The starting design is an 89-residue minibinder against a ThuA domain-containing protein from Microbacterium ulmi. All structures and outcomes here are computed, and none has been measured.

Target sequence: MLILSGSGRYADPWHPFAATSAIVAGLLADRGLAVEVSEDVEERLADLDDVDLLIVNAGDPVRHDPAPSDAIPAARAGLVRFAGRGGGILGLHAASASLRHIPEWSELLGGAWITGRSMHPEIGETVIAVTDVPHPVTAGLTEIATFDERYSHLDRRADVDVLAVHTHDGIEQPVVWAKGHESRARTVYSALGHDERAYVSPAVQRLVVQAAAWALRDPS

Starting design: MKIEEKKEQVKKNFKKQIKTAFEDRVKAMKEALKQIDDFPDELINFLFANVVFMKKGDEETERKFMKAFLKLKEKYPDVDVSLLVPSKV

Modelled complex:
Amino acid sequence: MLILSGSGRYADPWHPFAATSAIVAGLLADRGLAVEVSEDVEERLADLDDVDLLIVNAGDPVRHDPAPSDAIPAARAGLVRFAGRGGGILGLHAASASLRHIPEWSELLGGAWITGRSMHPEIGETVIAVTDVPHPVTAGLTEIATFDERYSHLDRRADVDVLAVHTHDGIEQPVVWAKGHESRARTVYSALGHDERAYVSPAVQRLVVQAAAWALRDPS
Amino acid sequence: MKIEEKKEQVKKNFKKQIKTAFEDRVKAMKEALKQIDDFPDELINFLFANVVFMKKGDEETERKFMKAFLKLKEKYPDVDVSLLVPSKV
Repeated sequence: MLILSGSGRYADPWHPFAATSAIVAGLLADRGLAVEVSEDVEERLADLDDVDLLIVNAGDPVRHDPAPSDAIPAARAGLVRFAGRGGGILGLHAASASLRHIPEWSELLGGAWITGRSMHPEIGETVIAVTDVPHPVTAGLTEIATFDERYSHLDRRADVDVLAVHTHDGIEQPVVWAKGHESRARTVYSALGHDERAYVSPAVQRLVVQAAAWALRDPS
Repeated sequence: MKIEEKKEQVKKNFKKQIKTAFEDRVKAMKEALKQIDDFPDELINFLFANVVFMKKGDEETERKFMKAFLKLKEKYPDVDVSLLVPSKV
């Protein structure tokens, strides 16, 4: 498993990506899963041959520079090959705004943060409701209580299973979803994970572990 | 149920570790700020660029804010700026 951790053009002033990447790595290592963390986001994407699960915990490079780096063509090709061979994907929090120079990313993730549309209320205590959709990712969860940002008005594609929601502005807001069929990569997105406080929640910890296991095609 | 008790103990131990990690980062940030004798240009530029971005909210002011952030992190990598500015994402 590989965690891409926001750094350089994938860092921002709001997210402690190094700290939250280390927490996610620790959760998975406690389950006996070998985890690499890399801050070389685009360079590492170009070579995913030894990776079975790609975890993205990184920010929006367009906030730094609208122009793609010279590494993007190889990174794009590597990601497309990875998905084409059934590689698993887990996107965390800011991942819906990440990899913007790779046009395939939003379809692979099943949605996106939309600049100028998507928003969140101030960070705080929150309760996310698990939907009626039965799924291994949310097995044993009915709600997810944590301290986090409630991402709202995300783009969500029609081909995802919505697993958890909150209500904002009187509108149901999908914030956890899964995508995957027999012939395609398994993907989970969770909008949770702003900082360490989000991961204090046992429900968030369970969600992350179950999402990784399902995306790996590990029968847990 | 021995198995269920072990699962609960692991959850409790990890919850404590994560809470401690956040508190340690807050403490480390406070100690790093105490090492700043003057108001360095990188901190002033970061705070000013944030105010301008928060007021205008356009792509150009955002890019300037991100450049100021990266310059500040380069010189003061232990300063946790996430506690100094409101979140936008």

The binder's fourth helix lays Phe65, Met66, Phe69 and Leu70 over a target loop containing Pro13 and Trp14 and the nearby His64, while binder Glu62 pairs with target Arg63. The binder's tail runs past Trp14 toward target His120 and Glu149. Its first two helices reach target Ile23 and the area around Glu196.

## Variant 1: F69L and P86Y

With F69L and P86Y, computed binding goes down sharply. In the starting design, Phe69 covers target Ala11, Asp12 and Pro13, and the Pro86 backbone hydrogen-bonds to target Trp14. The variant has no reliable pose, and either the lost ring or a more flexible tail could be responsible.

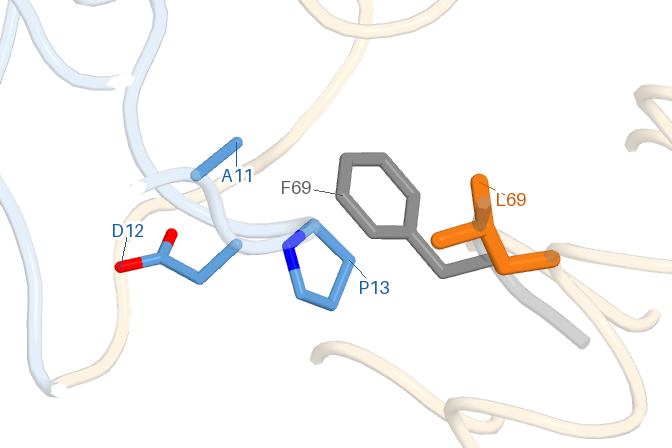
F69L by target Ala11, Asp12 and Pro13, overlaid on the earlier pose, with the old side chain gray, the new one orange and target residues blue. In every panel, a dashed line is a polar contact in that particular model; some don't hold up in repeat predictions, and the text doesn't count them.

## Variant 2: L43E

L43E makes the modelled interaction weaker. Leu43, in the third helix, has no lasting target contact, yet the docking becomes uncertain. A charge here may disturb the binder's own packing.

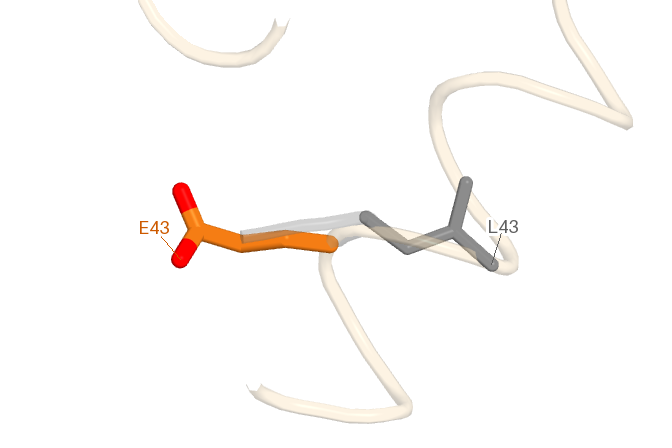
L43E, with no target residue near enough to draw.

## Variant 3: E62Y

The modelled interaction gets much weaker with E62Y. Glu62 lies against target Arg63 and forms a salt bridge with it. Tyrosine is bulkier and cannot supply the negative charge, which may be why no convincing pose emerges.

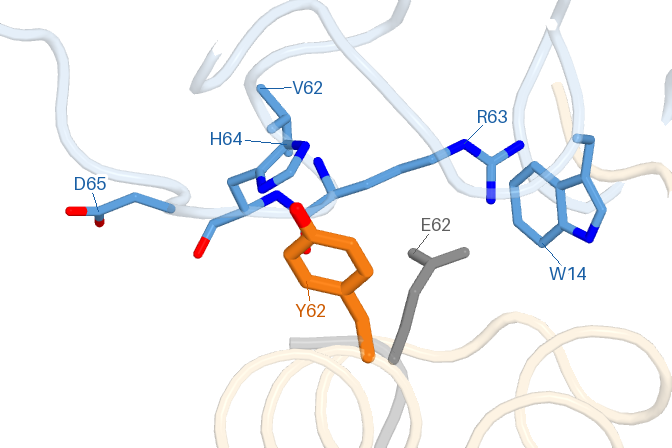
E62Y overlaid on the earlier pose, near target Trp14, Arg63 and His64.

## Variant 4: D24E and F39L

Computed binding goes up with D24E and F39L. Neither position consistently touches the target before or after, and Val89 loses its backbone hydrogen bond to target His120, so the contacts don't explain the gain. Both edits are kept, making this the running best.

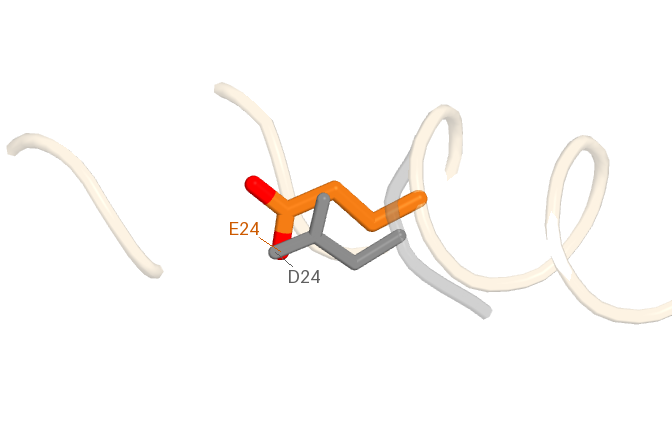
D24E, with no target residue in drawing range.

## Variant 5: S87D

Under S87D, computed binding goes down. Ser87 rests on target Trp14 and hydrogen-bonds to Glu149, whereas aspartate puts a negative charge beside that glutamate. Repulsion is a plausible cost in this pose, though contacts around the first helix also rearrange.

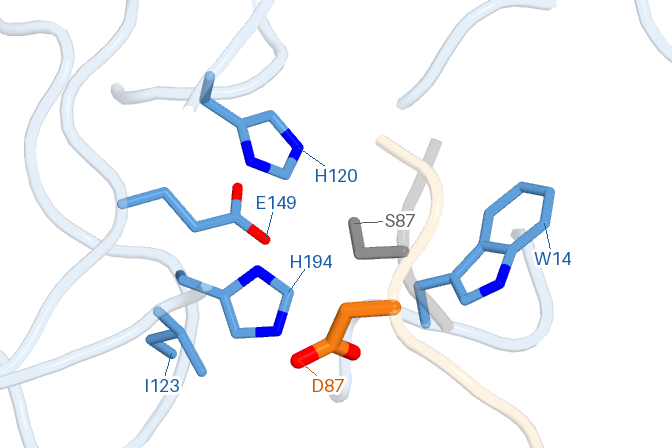
S87D among target Trp14, His120 and Glu149.

## Variant 6: L70F

L70F leaves the modelled interaction far weaker. Leu70 fits against target Gly8 and His64, and with phenylalanine the binder has no dependable placement. The space probably cannot take a larger, rigid ring.

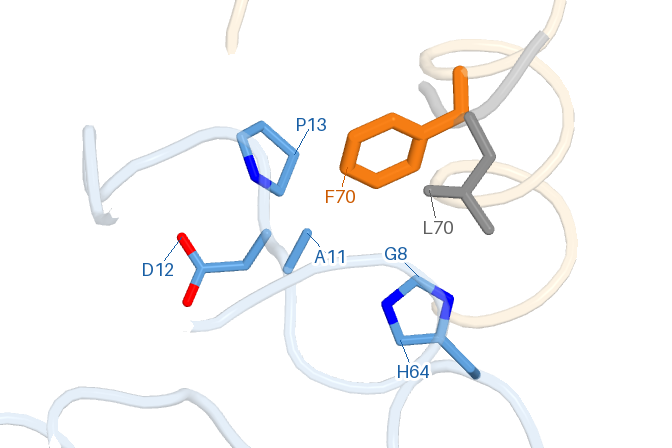
L70F beside target Gly8 and His64.

## Variant 7: F65L and F69I

Combining F65L and F69I sends computed binding steeply down. The two phenylalanines together cover the target loop from Ala11 to Trp14, and the variant finds no clear pose. Smaller aliphatic groups may cover it less well, though the pair doesn't reveal which edit matters more.

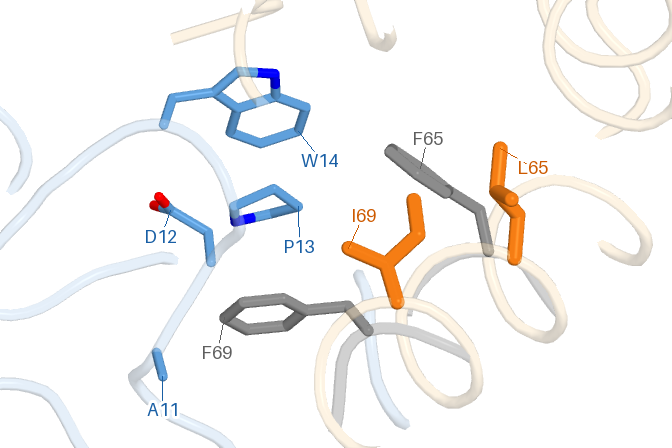
F65L and F69I along target Ala11, Asp12, Pro13 and Trp14.

## Variant 8: V89I

With V89I, computed binding holds about level. Val89 touches target Trp113. Isoleucine also reaches Trp14, His15, Ala94 and Ala97, with backbone hydrogen bonds to His15 and His120. These extra contacts bring no clear predicted benefit, so valine stays.

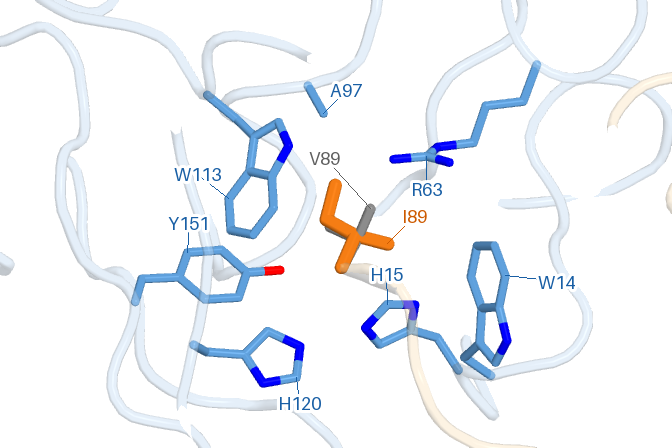
V89I near target Trp14, His15, Trp113 and His120.

## Variant 9: M66E

M66E brings computed binding down a long way. Met66 nestles among target Pro13, Trp14, Arg63 and His64, and glutamate yields no trustworthy pose. Despite the nearby arginine, this spot seems to need a nonpolar chain, as partly burying a carboxylate is costly.

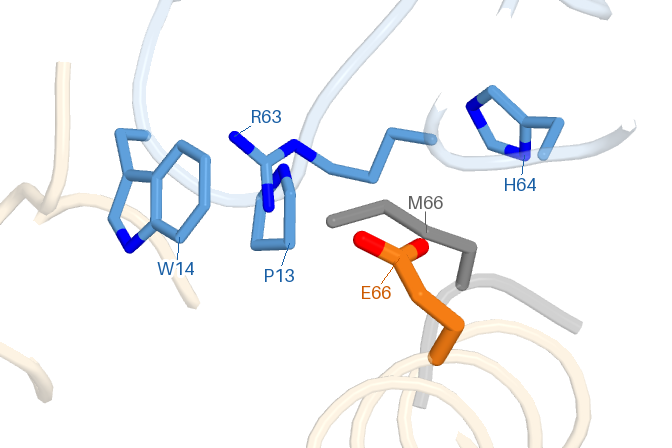
M66E among target Pro13, Trp14, Arg63 and His64.

## Variant 10: F69L and V89N

The modelled interaction is much weaker with F69L and V89N. The ring over target Pro13 goes, the valine against target Trp113 turns polar, and the pose is unresolved. F69L also appears in variant 1, which makes it a suspect, but it has a companion edit both times.

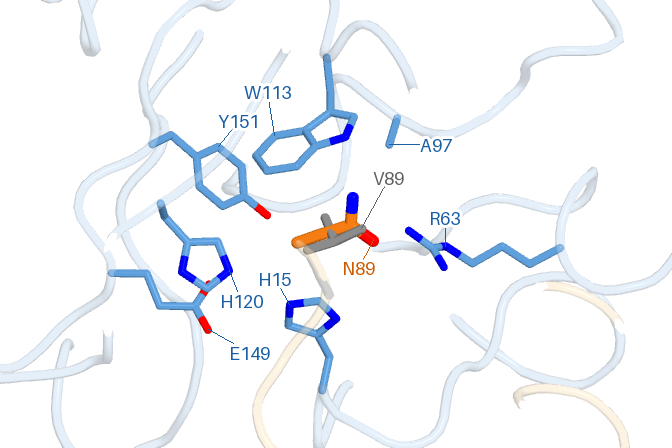
V89N near target Trp113, His120 and Tyr151.

## Variant 11: S82R and S87D

Together, S82R and S87D make the modelled interaction stronger. Ser82 touches target Trp14 and has a backbone hydrogen bond with Pro13. Arg82 gives up that bond, but lies along Trp14 and Pro16 and forms a salt bridge with target Glu196. The pose shifts: Asp87 only grazes Glu149, Met66 gains target Asp12, and the first helix loses some contacts.

S87D alone lowers computed binding on this same background, so the arginine is the likely source of the gain. Its long chain suits the rings and its charged tip suits the acid beyond them. Both edits join the running best.

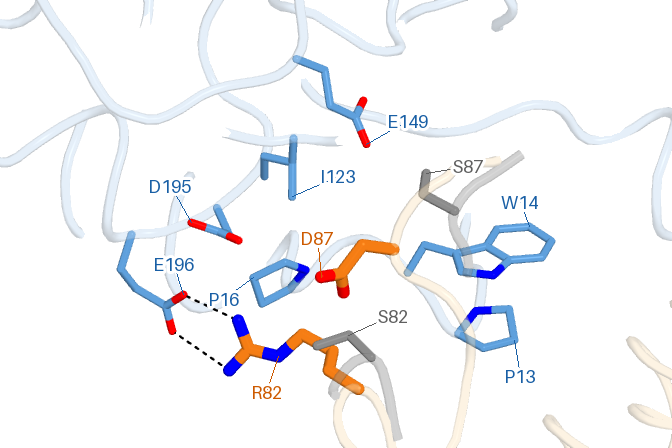
S82R and S87D with target Trp14, Pro16, Glu149 and Glu196.

## Variant 12: F69D and R82K

F69D with R82K drives computed binding far down, and no firm pose remains. Aspartate replaces the ring on target Pro13 with a negative charge near target Asp12. Lysine keeps the charge that Arg82 offers Glu196, so F69D looks the harsher edit, but the two aren't separated.

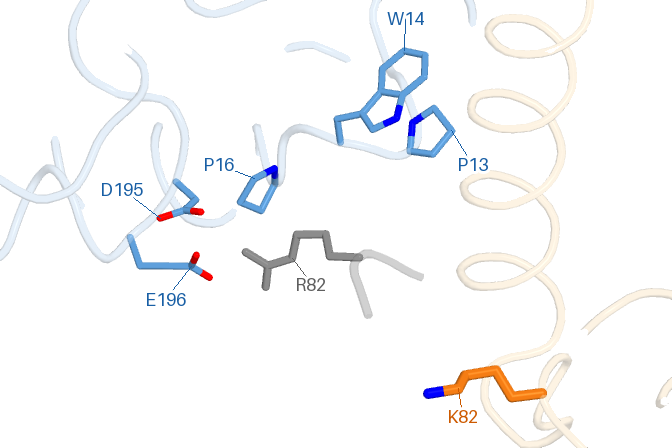
R82K overlaid on the earlier pose, near target Trp14, Asp195 and Glu196.

## Variant 13: M66Q and V89I

With M66Q and V89I, the modelled interaction gets far weaker. Met66 spans target Asp12 to Trp14 plus Arg63 and His64, and Val89 now touches Trp14, but the variant cannot be placed reliably. V89I was roughly neutral on an earlier background, which points toward M66Q. Even an uncharged polar group seems a poor substitute for methionine.

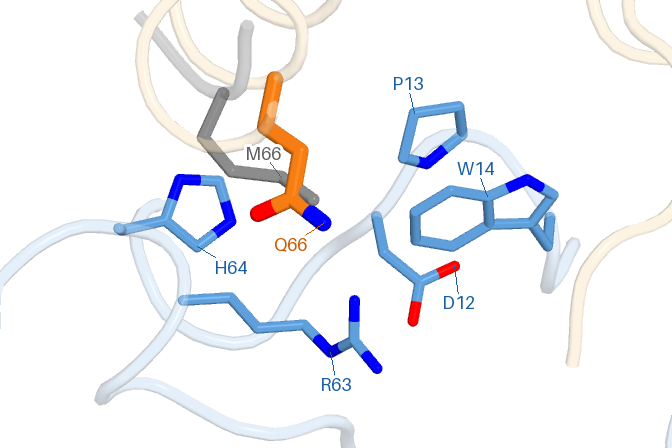
M66Q by target Pro13, Trp14, Arg63 and His64.

## Variant 14: F69Y and L70M

Computed binding goes down with F69Y and L70M. Tyr69 stays on target Asp12 and Pro13 and adds a hydrogen bond to the Asp12 backbone, but loses Ala11. Met70 keeps leucine's partners, Gly8 and His64, and the tail gains contacts with Trp14. The contacts give no clear cause, and neither edit can be singled out.

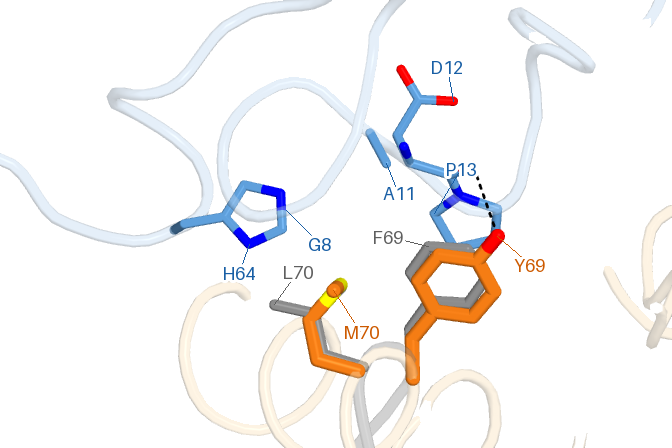
F69Y and L70M near target Gly8, Asp12, Pro13 and His64.

## Variant 15: F22P

F22P makes the modelled interaction stronger. In the running best, Phe22 has no stable target contact, while Pro22 meets target Glu122. Binder Glu24 gains a salt bridge with target Arg197, and Pro86 and Asp87 engage Trp14. Proline may stiffen the loop before the second helix in a useful shape. The edit is carried forward.

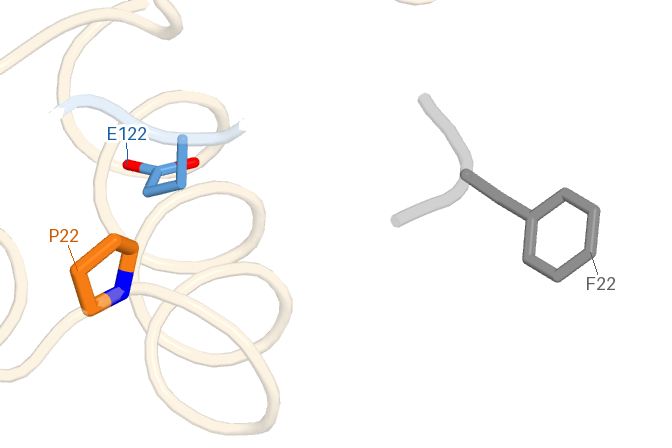
F22P beside target Glu122, with the old binder overlaid on the new pose.

## Variant 16: K11R and F65L

Computed binding goes down heavily with K11R and F65L. Position 11 makes no regular target contact with either side chain. Phe65 sits on target Pro13 and Trp14, but leucine just brushes Trp14. The binder shifts, losing the contact of Phe46 with Pro13 and the salt bridge from Glu24 to Arg197.

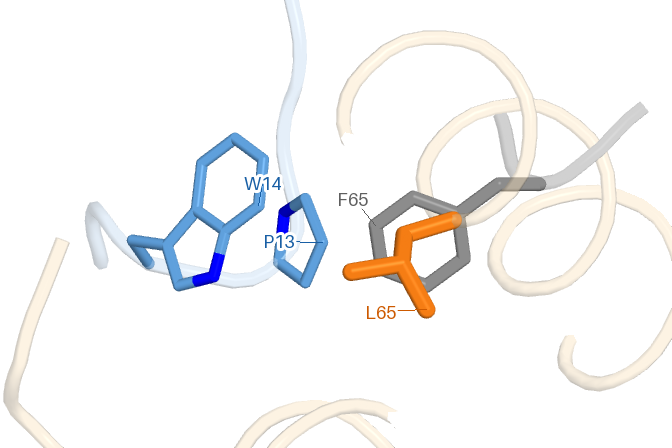
F65L next to target Pro13 and Trp14.

## Variant 17: F65L

F65L alone also makes the modelled interaction much weaker. Leucine again loses target Pro13 and scarcely reaches Trp14, the pose moves, and the Glu24 salt bridge breaks. This edit is therefore enough to account for a large drop without K11R. The broad aromatic face probably helps seat the helix against the target's rings.

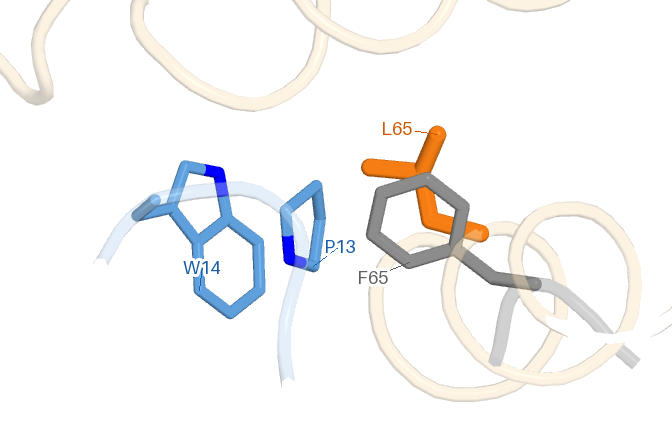
F65L with target Pro13 and Trp14.

## Variant 18: T61S

With T61S, computed binding goes up. Neither side chain holds a target contact, but Asp87 now touches and hydrogen-bonds to target His120, and Val89 gains Trp14. The effect appears indirect, and how losing a methyl group in the fourth helix influences the tail is unclear. The edit is kept.

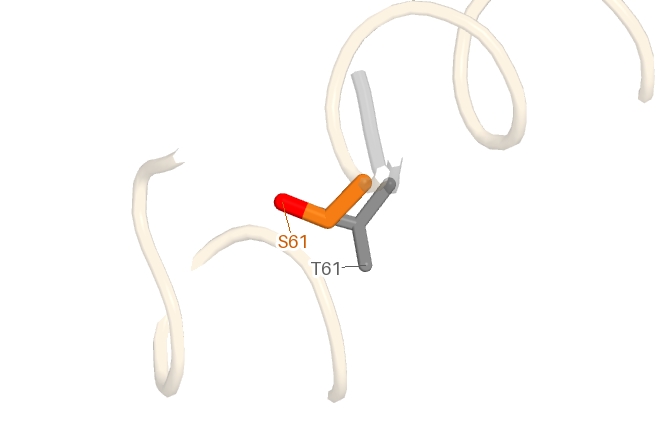
T61S, with no target residue close enough to show.

## The overall best design

Variant 18 is the overall best, carrying F22P, D24E, F39L, T61S, S82R and S87D. Its computed binding is far above that of the start, and its interface is predicted with confidence.

Final design: MKIEEKKEQVKKNFKKQIKTAPEERVKAMKEALKQIDDLPDELINFLFANVVFMKKGDEESERKFMKAFLKLKEKYPDVDVRLLVPDKV

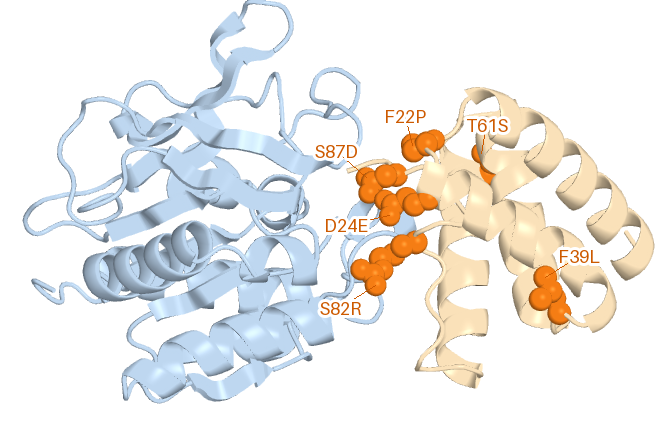
The final complex, with the target pale blue, the binder pale orange and the changed side chains as orange spheres.

## What the predictions favor

The predictions favor nonpolar cover for the target's Pro13 and Trp14 loop and neighboring His64. On the binder, that means phenylalanine at 65, methionine at 66, phenylalanine at 69 and leucine at 70. The evidence at 69 is less direct, since every replacement there comes with another edit.

Around that core, they favor complementary charges: binder Glu62 for target Arg63, Glu24 for target Arg197, and Arg82, which in the final model bridges to both target Asp195 and Glu196. Proline suits the loop at 22, serine is preferred to threonine at 61, and either valine or isoleucine serves at 89. Asp87 is a compromise, bonding to target His120 while staying near the like charge of Glu149.

The changes predicted to hurt, and so to avoid, are shrinking Phe65, making position 66 polar, putting a ring at 70, swapping Glu62 for tyrosine, putting an acid at 43, and introducing Asp87 without Arg82.